Engineer: The target is a UspA domain-containing protein from Rhodococcus: MSVAVIYEHTDEGEVALQAAAGTVDPSENLQILTTWSGSSAAGAHQAEHDAVHASVSAALPNNTSWHLDLVDPTEDPTGALITRIAELAPRLLVLGTRHRSALGKMILGRPQQRLLLEVDQPVLVVKPGRN

The starting antibody Fv, numbered sequentially along each chain, is: VH: QVQLQESGAELVRPGASVKLSCKASGYTFTYYFMNWVKQRPGQGLEWIGNIYPELGKINYNQKFKDKATLTVDKSSNTAYIQLSSPTSEDSAVYYCTRRDSYLDYWGQGTTLTVSA VL: DIQLTQSPALMSASPGEKVTMTCSASSSVGSMYWYQQKPRSSPKPWIYLASKLASGVPARFSGSGSGTSYSLTISSMEAEDAATYYCQQTYSAIFTFGGGTKLELK

Co-folded model of the target and the binder:
Amino acid sequence: MSVAVIYEHTDEGEVALQAAAGTVDPSENLQILTTWSGSSAAGAHQAEHDAVHASVSAALPNNTSWHLDLVDPTEDPTGALITRIAELAPRLLVLGTRHRSALGKMILGRPQQRLLLEVDQPVLVVKPGRN
Amino acid sequence: QVQLQESGAELVRPGASVKLSCKASGYTFTYYFMNWVKQRPGQGLEWIGNIYPELGKINYNQKFKDKATLTVDKSSNTAYIQLSSPTSEDSAVYYCTRRDSYLDYWGQGTTLTVSA
Amino acid sequence: DIQLTQSPALMSASPGEKVTMTCSASSSVGSMYWYQQKPRSSPKPWIYLASKLASGVPARFSGSGSGTSYSLTISSMEAEDAATYYCQQTYSAIFTFGGGTKLELK
Repeated sequence: MSVAVIYEHTDEGEVALQAAAGTVDPSENLQILTTWSGSSAAGAHQAEHDAVHASVSAALPNNTSWHLDLVDPTEDPTGALITRIAELAPRLLVLGTRHRSALGKMILGRPQQRLLLEVDQPVLVVKPGRN
Repeated sequence: QVQLQESGAELVRPGASVKLSCKASGYTFTYYFMNWVKQRPGQGLEWIGNIYPELGKINYNQKFKDKATLTVDKSSNTAYIQLSSPTSEDSAVYYCTRRDSYLDYWGQGTTLTVSA
Repeated sequence: DIQLTQSPALMSASPGEKVTMTCSASSSVGSMYWYQQKPRSSPKPWIYLASKLASGVPARFSGSGSGTSYSLTISSMEAEDAATYYCQQTYSAIFTFGGGTKLELK
């Protein structure tokens, strides 16, 4: 069994990642999903993987079993993520909000809205703290 | 491409501390845990521990906690394992290996012989 | 500590035979990783996430399992498949290897 989380390189994304780690059972694997640029520049995939790996490693407890998947974005990056989630069939998808508005309300971006509508799994939306 | 180049074979006397090295290239060294694995002749693989160079965070297999010390030199992209008070039980091949989600790149191994 | 028990410790197969080896965990794990090692060589990643083939691994290899029971299968043995195979788990921050299954060409 696994728990999947959508990685974003933001404070909200890191809070979602840590919440996912706290939700995953010791007998489960945390599947960390994001897309990469798809750039043809030499070494681009490795450089982007390195950067995401560093952020994930810094955010996660030592006792979390995880796998980082930089999904090829294609022309439809959100669709690529939805396809990979279907392949992984996690018991739970975790995603974060974008940020809070000036009025303190959460903003859920179009990719997150599409994930909510199109994945078959339960979805946990993680809110940033009230500051 | 990702490469892990380990130091050459070592022959030491019992009790003479020894330090083995693993130089990384082809990726951002400080962003991945570096792991060390022991293999005695004709035996299986034993995980010794790992170190995250960016933060200096170390995890040890309890079996090796009093035997092995893991360090890094970030400026040279080099990881080290130091073995205290070696005995014949420490004669083995020592591998360094990078963790992505699993141990995806391995060094060629360093043979340590502790002569009786 | 999670202990991994591989069976059998030693096996032989003729070219074309189907080969199956197992890895049992002392408690449930989220996934399993497999490495191939030939004499005088480093281990190579072979199967990750229980069932996915590492780069360059022939399609005759497959992996399966969940919980405490995992297996590696070769649909049709070839001479180059003679090696020792290790399973590994990463679930408790302490990485544990199985004792290995040595596969010999008969």

Analyst: All structures and mutation effects here are computed predictions, not measurements.

Engineer: What does LC Y48S/Y91K do? Framework Tyr48 rests against target His67, and CDR-L3 Tyr91 against target Pro26.

Analyst: It underperforms badly in silico, with no reliable placement on the target. Losing ring packing at either site could be responsible.

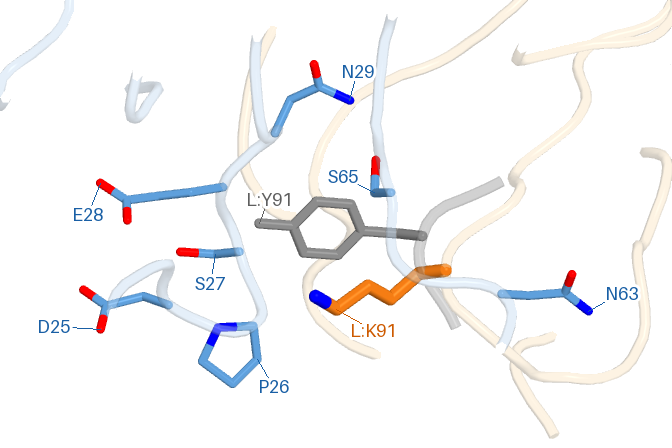
LC Y91K near target Pro26, Asn29 and Ser65, with the old side chain gray, the new one orange and target residues blue. Dashes in these pictures mark polar contacts in a single prediction; only those that persist from model to model count as bonds in the text.

Engineer: What about HC F33Y with LC G30E? Phe33 has no steady contact, while Gly30 forms a backbone-to-backbone hydrogen bond with target Ser27.

Analyst: The modelled interaction gets weaker, and the binding mode is uncertain. Glutamate may fit poorly where the backbones meet, though the added hydroxyl could also matter.

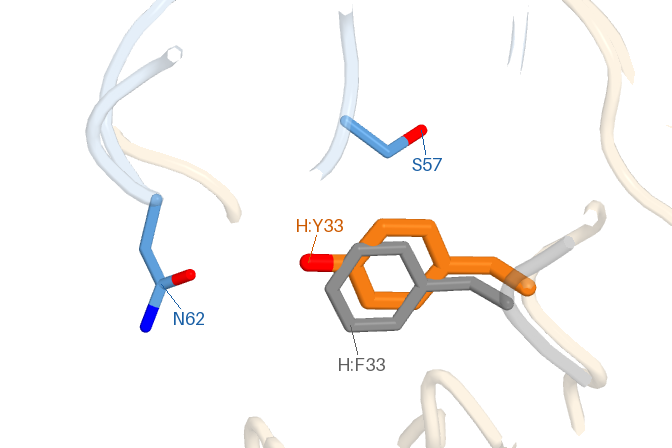
HC F33Y, overlaid on the parent's pose, near target Ser57 and Asn62.

Engineer: And LC Y48V/A93S? Tyr48 contacts target His67, and Ala93 lies against target Asn62.

Analyst: This mutant comes out behind in the prediction, without a dependable structure. Valine, like serine, may be a poor substitute for a ring beside the histidine.

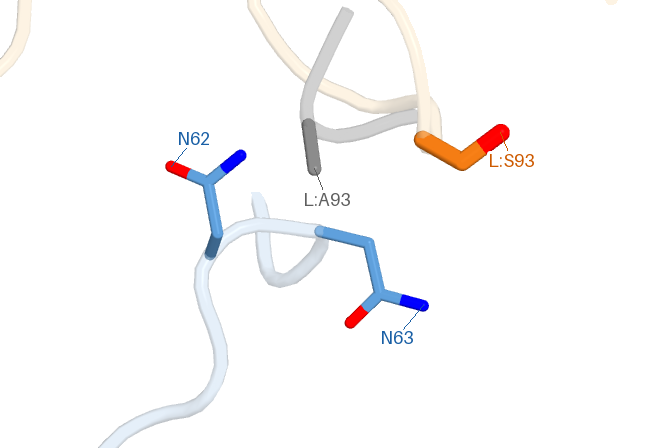
LC A93S beside target Asn62 and Asn63.

Engineer: Take HC K57S with LC L49I. Lys57 hydrogen-bonds to target Asn62, and Leu49 touches target Gln31 and His67.

Analyst: The pair is predicted to diminish binding sharply, leaving the complex poorly defined. Serine probably lacks lysine's reach, and isoleucine's earlier branching may disturb packing.

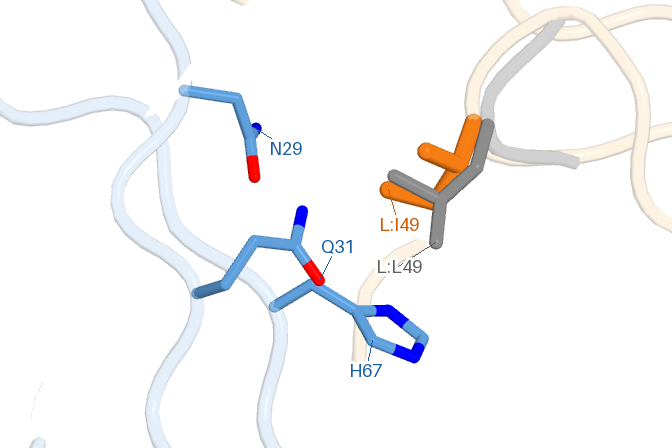
LC L49I, overlaid on the parent's pose, near target Asn29, Gln31 and His67.

Engineer: How does HC Y52T/D100N fare? Tyr52 meets target Ser57. Asp100 hydrogen-bonds to target His49 and, through its backbone, His53.

Analyst: It falls far behind in the prediction, with no trustworthy pose. Threonine may be too short to cover the helix, or the histidines may prefer an acidic neighbor.

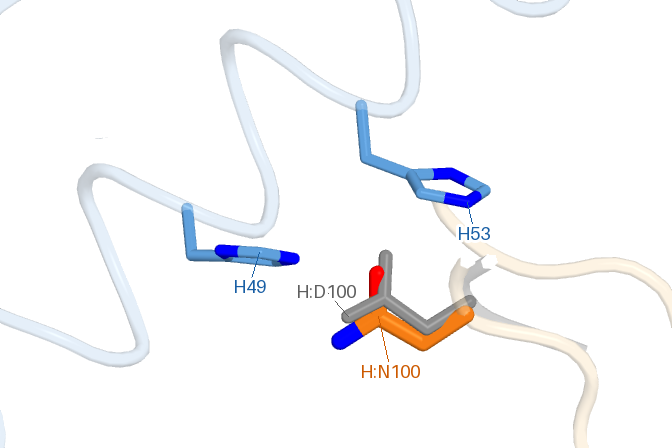
HC D100N, overlaid on the parent's pose, near target His49 and His53.

Engineer: What happens with HC Y31D/R98K? Tyr31 covers target Asp50, Ala51 and Ala54, and its backbone bonds to His53. Arg98 only grazes target Gln46.

Analyst: The modelled interaction gets much weaker, and no arrangement is convincing. A plausible cause is replacing a broad ring with a negative charge near target Asp50.

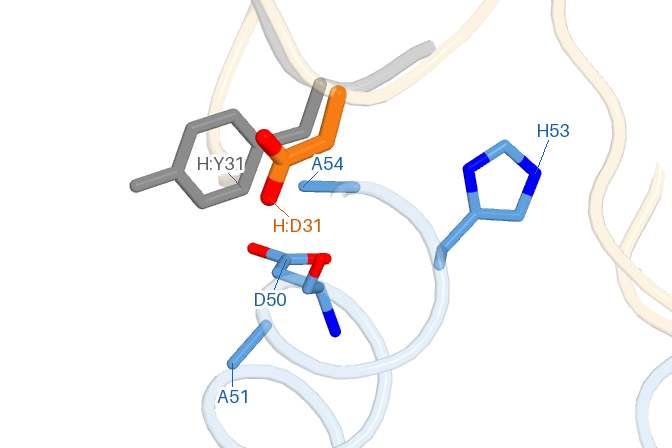
HC Y31D, overlaid on the parent's pose, near target Asp50, Ala51, His53 and Ala54.

Engineer: Consider HC E54K with LC F95W. Neither original residue touches the target consistently.

Analyst: This mutant outperforms in silico and becomes the parent sequence. Lys54 makes no steady contact either, but Trp95 packs against target Asn62 and hydrogen-bonds to its backbone, using a ring NH that phenylalanine lacks. That may explain the gain, although the charge reversal could contribute.

HC Asn50 also gains a bond to target Asn62, HC Tyr52 bonds to the target Ala54 backbone, and HC Phe33 reaches target Ser57. Contacts with target Gln46 and Pro26 are lost.

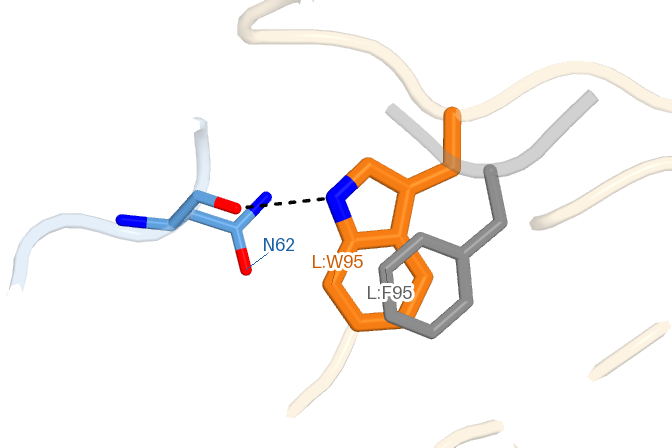
LC F95W beside target Asn62.

Engineer: What of HC F33N/R99M? Phe33 now touches target Ser57. Arg99 lies against target Trp66, bonds to the target Thr64 backbone, and uses its own backbone to bond to target His53.

Analyst: Predicted binding is greatly diminished, and the placement becomes uncertain. Methionine cannot supply arginine's side-chain hydrogen bonds, and asparagine offers less packing surface than phenylalanine, so either could hurt.

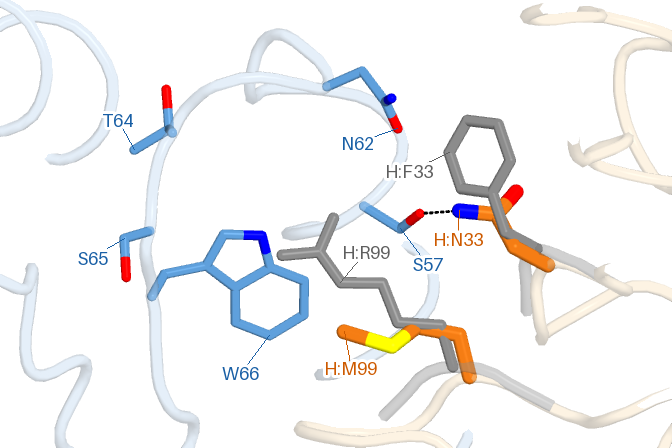
HC F33N/R99M near target Ser57, Asn62, Thr64 and Trp66.

Engineer: And HC Y52L/L55V? Both residues touch target Ala58. Tyr52 also contacts target Ser57 and bonds to the target Ala54 backbone.

Analyst: The modelled interaction gets stronger, so both mutations are carried forward. Leu52 keeps the packing without the hydrogen bond, and Val55 still meets Ala58. HC Lys57 gains bonds to the target Ser57 and Ala58 backbones, perhaps because smaller hydrophobic neighbors let the loop settle. LC Tyr33 gains a bond to target His67, while HC Ser101 loses its grip on target His67 and Leu68, and HC Tyr32 its bond to target His49.

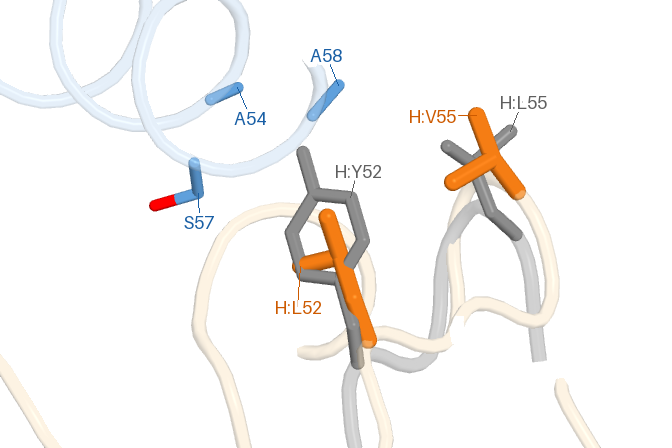
HC Y52L/L55V beside target Ala54, Ser57 and Ala58.

Engineer: How about HC S101N with LC Y91D? Ser101 now only brushes target His67 and Leu68, while Tyr91 packs against and hydrogen-bonds to target Asn29 and Ser65.

Analyst: Together they are predicted to boost binding, giving a new parent sequence. Asn101 contacts both strand residues, bonding to His67 and the Leu68 backbone, so its longer amide probably spans the gap better. Asp91 makes only glancing contacts, and its contribution is unclear. LC Tyr48 returns to target His67 as LC Tyr33 leaves it, and LC Gly30 loses a bond to target Asn29.

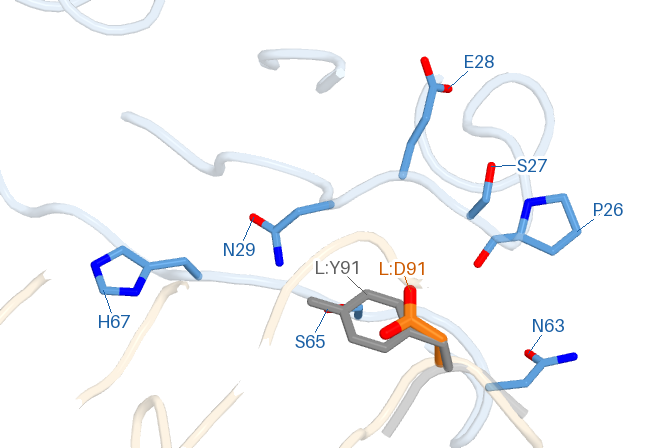
LC Y91D near target Pro26, Ser27, Asn29 and Ser65.

Engineer: What does LC G30Y/S92I do? Gly30 has its backbone bond to target Ser27, and Ser92 skims target Asn62 and Asn63.

Analyst: It underperforms by a wide margin in silico. Tyr30 keeps that bond, adds another to target Gln31, and packs against target Met1, Ser2, Glu28 and Asn29, while Ile92 makes no lasting contact. However, HC Trp47 and Asn50 lose target Asn62, and HC Asp100 loses a bond to target His53. The added bulk may shift the antibody away from more valuable contacts.

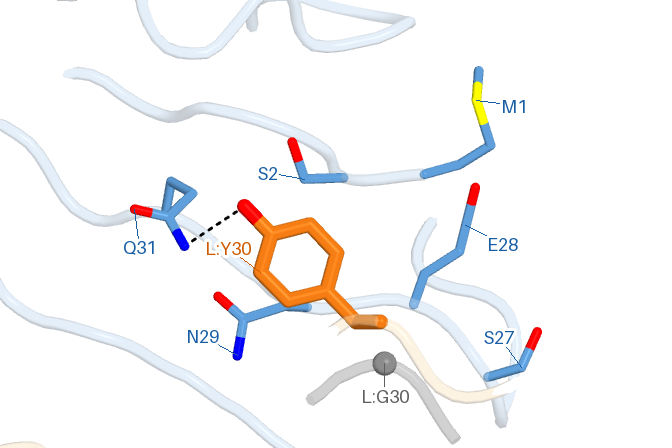
LC G30Y among target Met1, Ser2, Ser27, Glu28, Asn29 and Gln31.

Engineer: And HC L52N/R99M? Leu52 covers target Ser57 and Ala58. Arg99 now both packs against target Trp66 and bonds to its backbone, while still contacting target His53.

Analyst: The modelled interaction weakens drastically, with no clear binding mode. Methionine again removes a charge suited to an aromatic face, and polar asparagine may suit the alanine patch poorly.

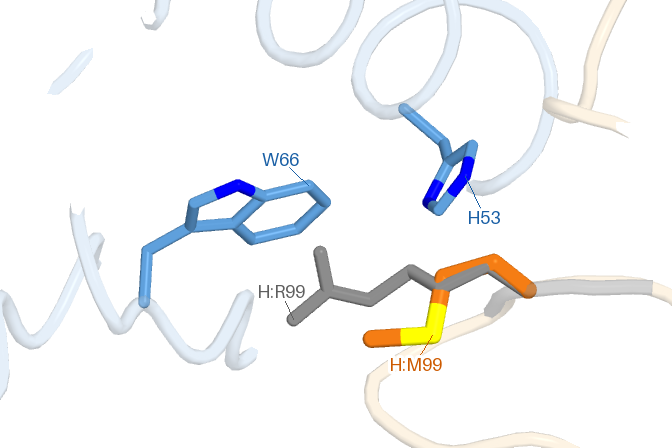
HC R99M, overlaid on the parent's pose, near target His53 and Trp66.

Engineer: What about HC R99H with LC G30P? Arg99 holds target His53 and Trp66, and Gly30 pairs with the target Ser27 backbone.

Analyst: The mutant comes out far behind in the prediction and has no reliable pose. Histidine lacks arginine's length, while proline restricts the backbone and has no NH to donate. Either might break an anchor.

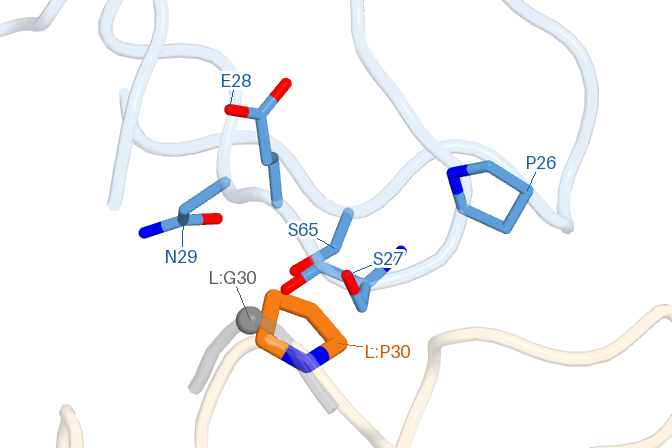
LC G30P near target Ser27, Glu28 and Asn29.

Engineer: How does LC V29F/D91N compare? Val29 grazes target Ser27, and Asp91 lightly touches target Pro26 through Glu28, Asn63 and Ser65.

Analyst: It is predicted to diminish binding substantially. Asn91 bonds to the target Pro26 backbone, but Phe29 stays peripheral. HC Trp47 loses its packing with target Asn62, and LC Trp95 its bond there. The bulky phenylalanine may reshape CDR-L1 and disturb the fit.

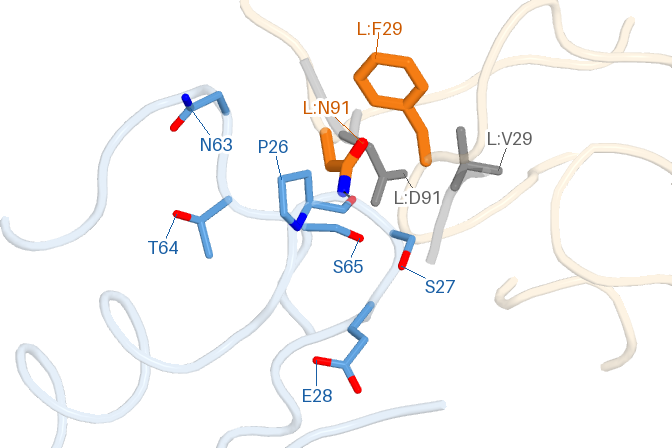
LC V29F/D91N near target Pro26, Ser27, Asn63 and Ser65.

Engineer: And HC N59H with LC Y33M? Asn59 rests on target Asn62, and Tyr33 only skims target Asn29, Ser65 and Trp66.

Analyst: The prediction is essentially unchanged, so the parent sequence stays. His59 keeps the Asn62 contact and Met33 has no consistent partner, suggesting some tolerance at both sites.

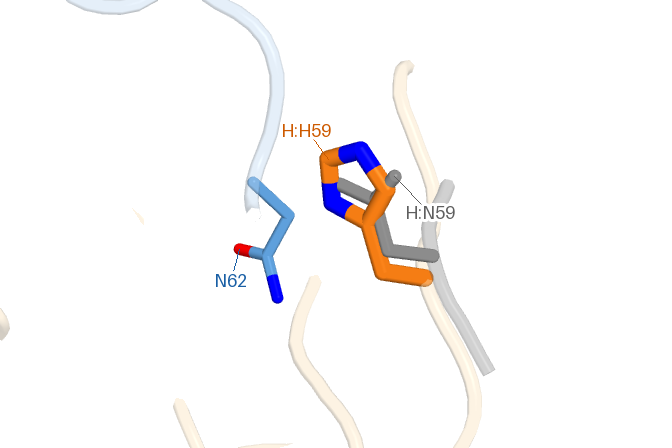
HC N59H beside target Asn62.

Engineer: Which design is best overall, and what does this target want?

Analyst: The best carries HC Y52L/E54K/L55V/S101N and LC Y91D/F95W, and far outperforms the start in silico, with a confidently modelled interface: VH: QVQLQESGAELVRPGASVKLSCKASGYTFTYYFMNWVKQRPGQGLEWIGNILPKVGKINYNQKFKDKATLTVDKSSNTAYIQLSSPTSEDSAVYYCTRRDNYLDYWGQGTTLTVSA VL: DIQLTQSPALMSASPGEKVTMTCSASSSVGSMYWYQQKPRSSPKPWIYLASKLASGVPARFSGSGSGTSYSLTISSMEAEDAATYYCQQTDSAIWTFGGGTKLELK

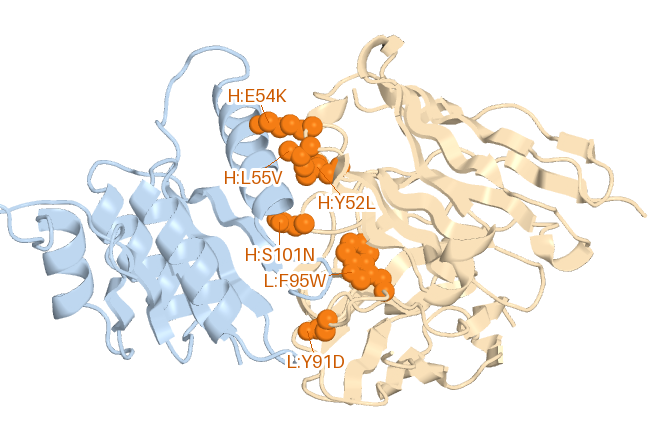
The final complex, with the target pale blue, the binder pale orange and changed side chains as orange spheres.

Analyst: Mutations always come in pairs here, so individual preferences are inferences. Along the target helix from His49 to Ala58, the predictions favor aromatics at HC 31 to 33, hydrophobic leucine at HC 52, lysine at HC 57 for backbone bonds, and aspartate at HC 100 for the histidines.

On the target strand from Trp66 to Leu68, they favor arginine at HC 99, asparagine at HC 101, and tyrosine and leucine at LC 48 and 49. Target Asn62 suits a surround of HC Trp47, HC Asn50 and LC Trp95, and target Ser27 suits glycine at LC 30.

They disfavor small polar residues at HC 52, replacing HC Arg99 or LC Tyr48, and adding bulk at LC 29 or 30, especially when new peripheral contacts come at the expense of target Asn62.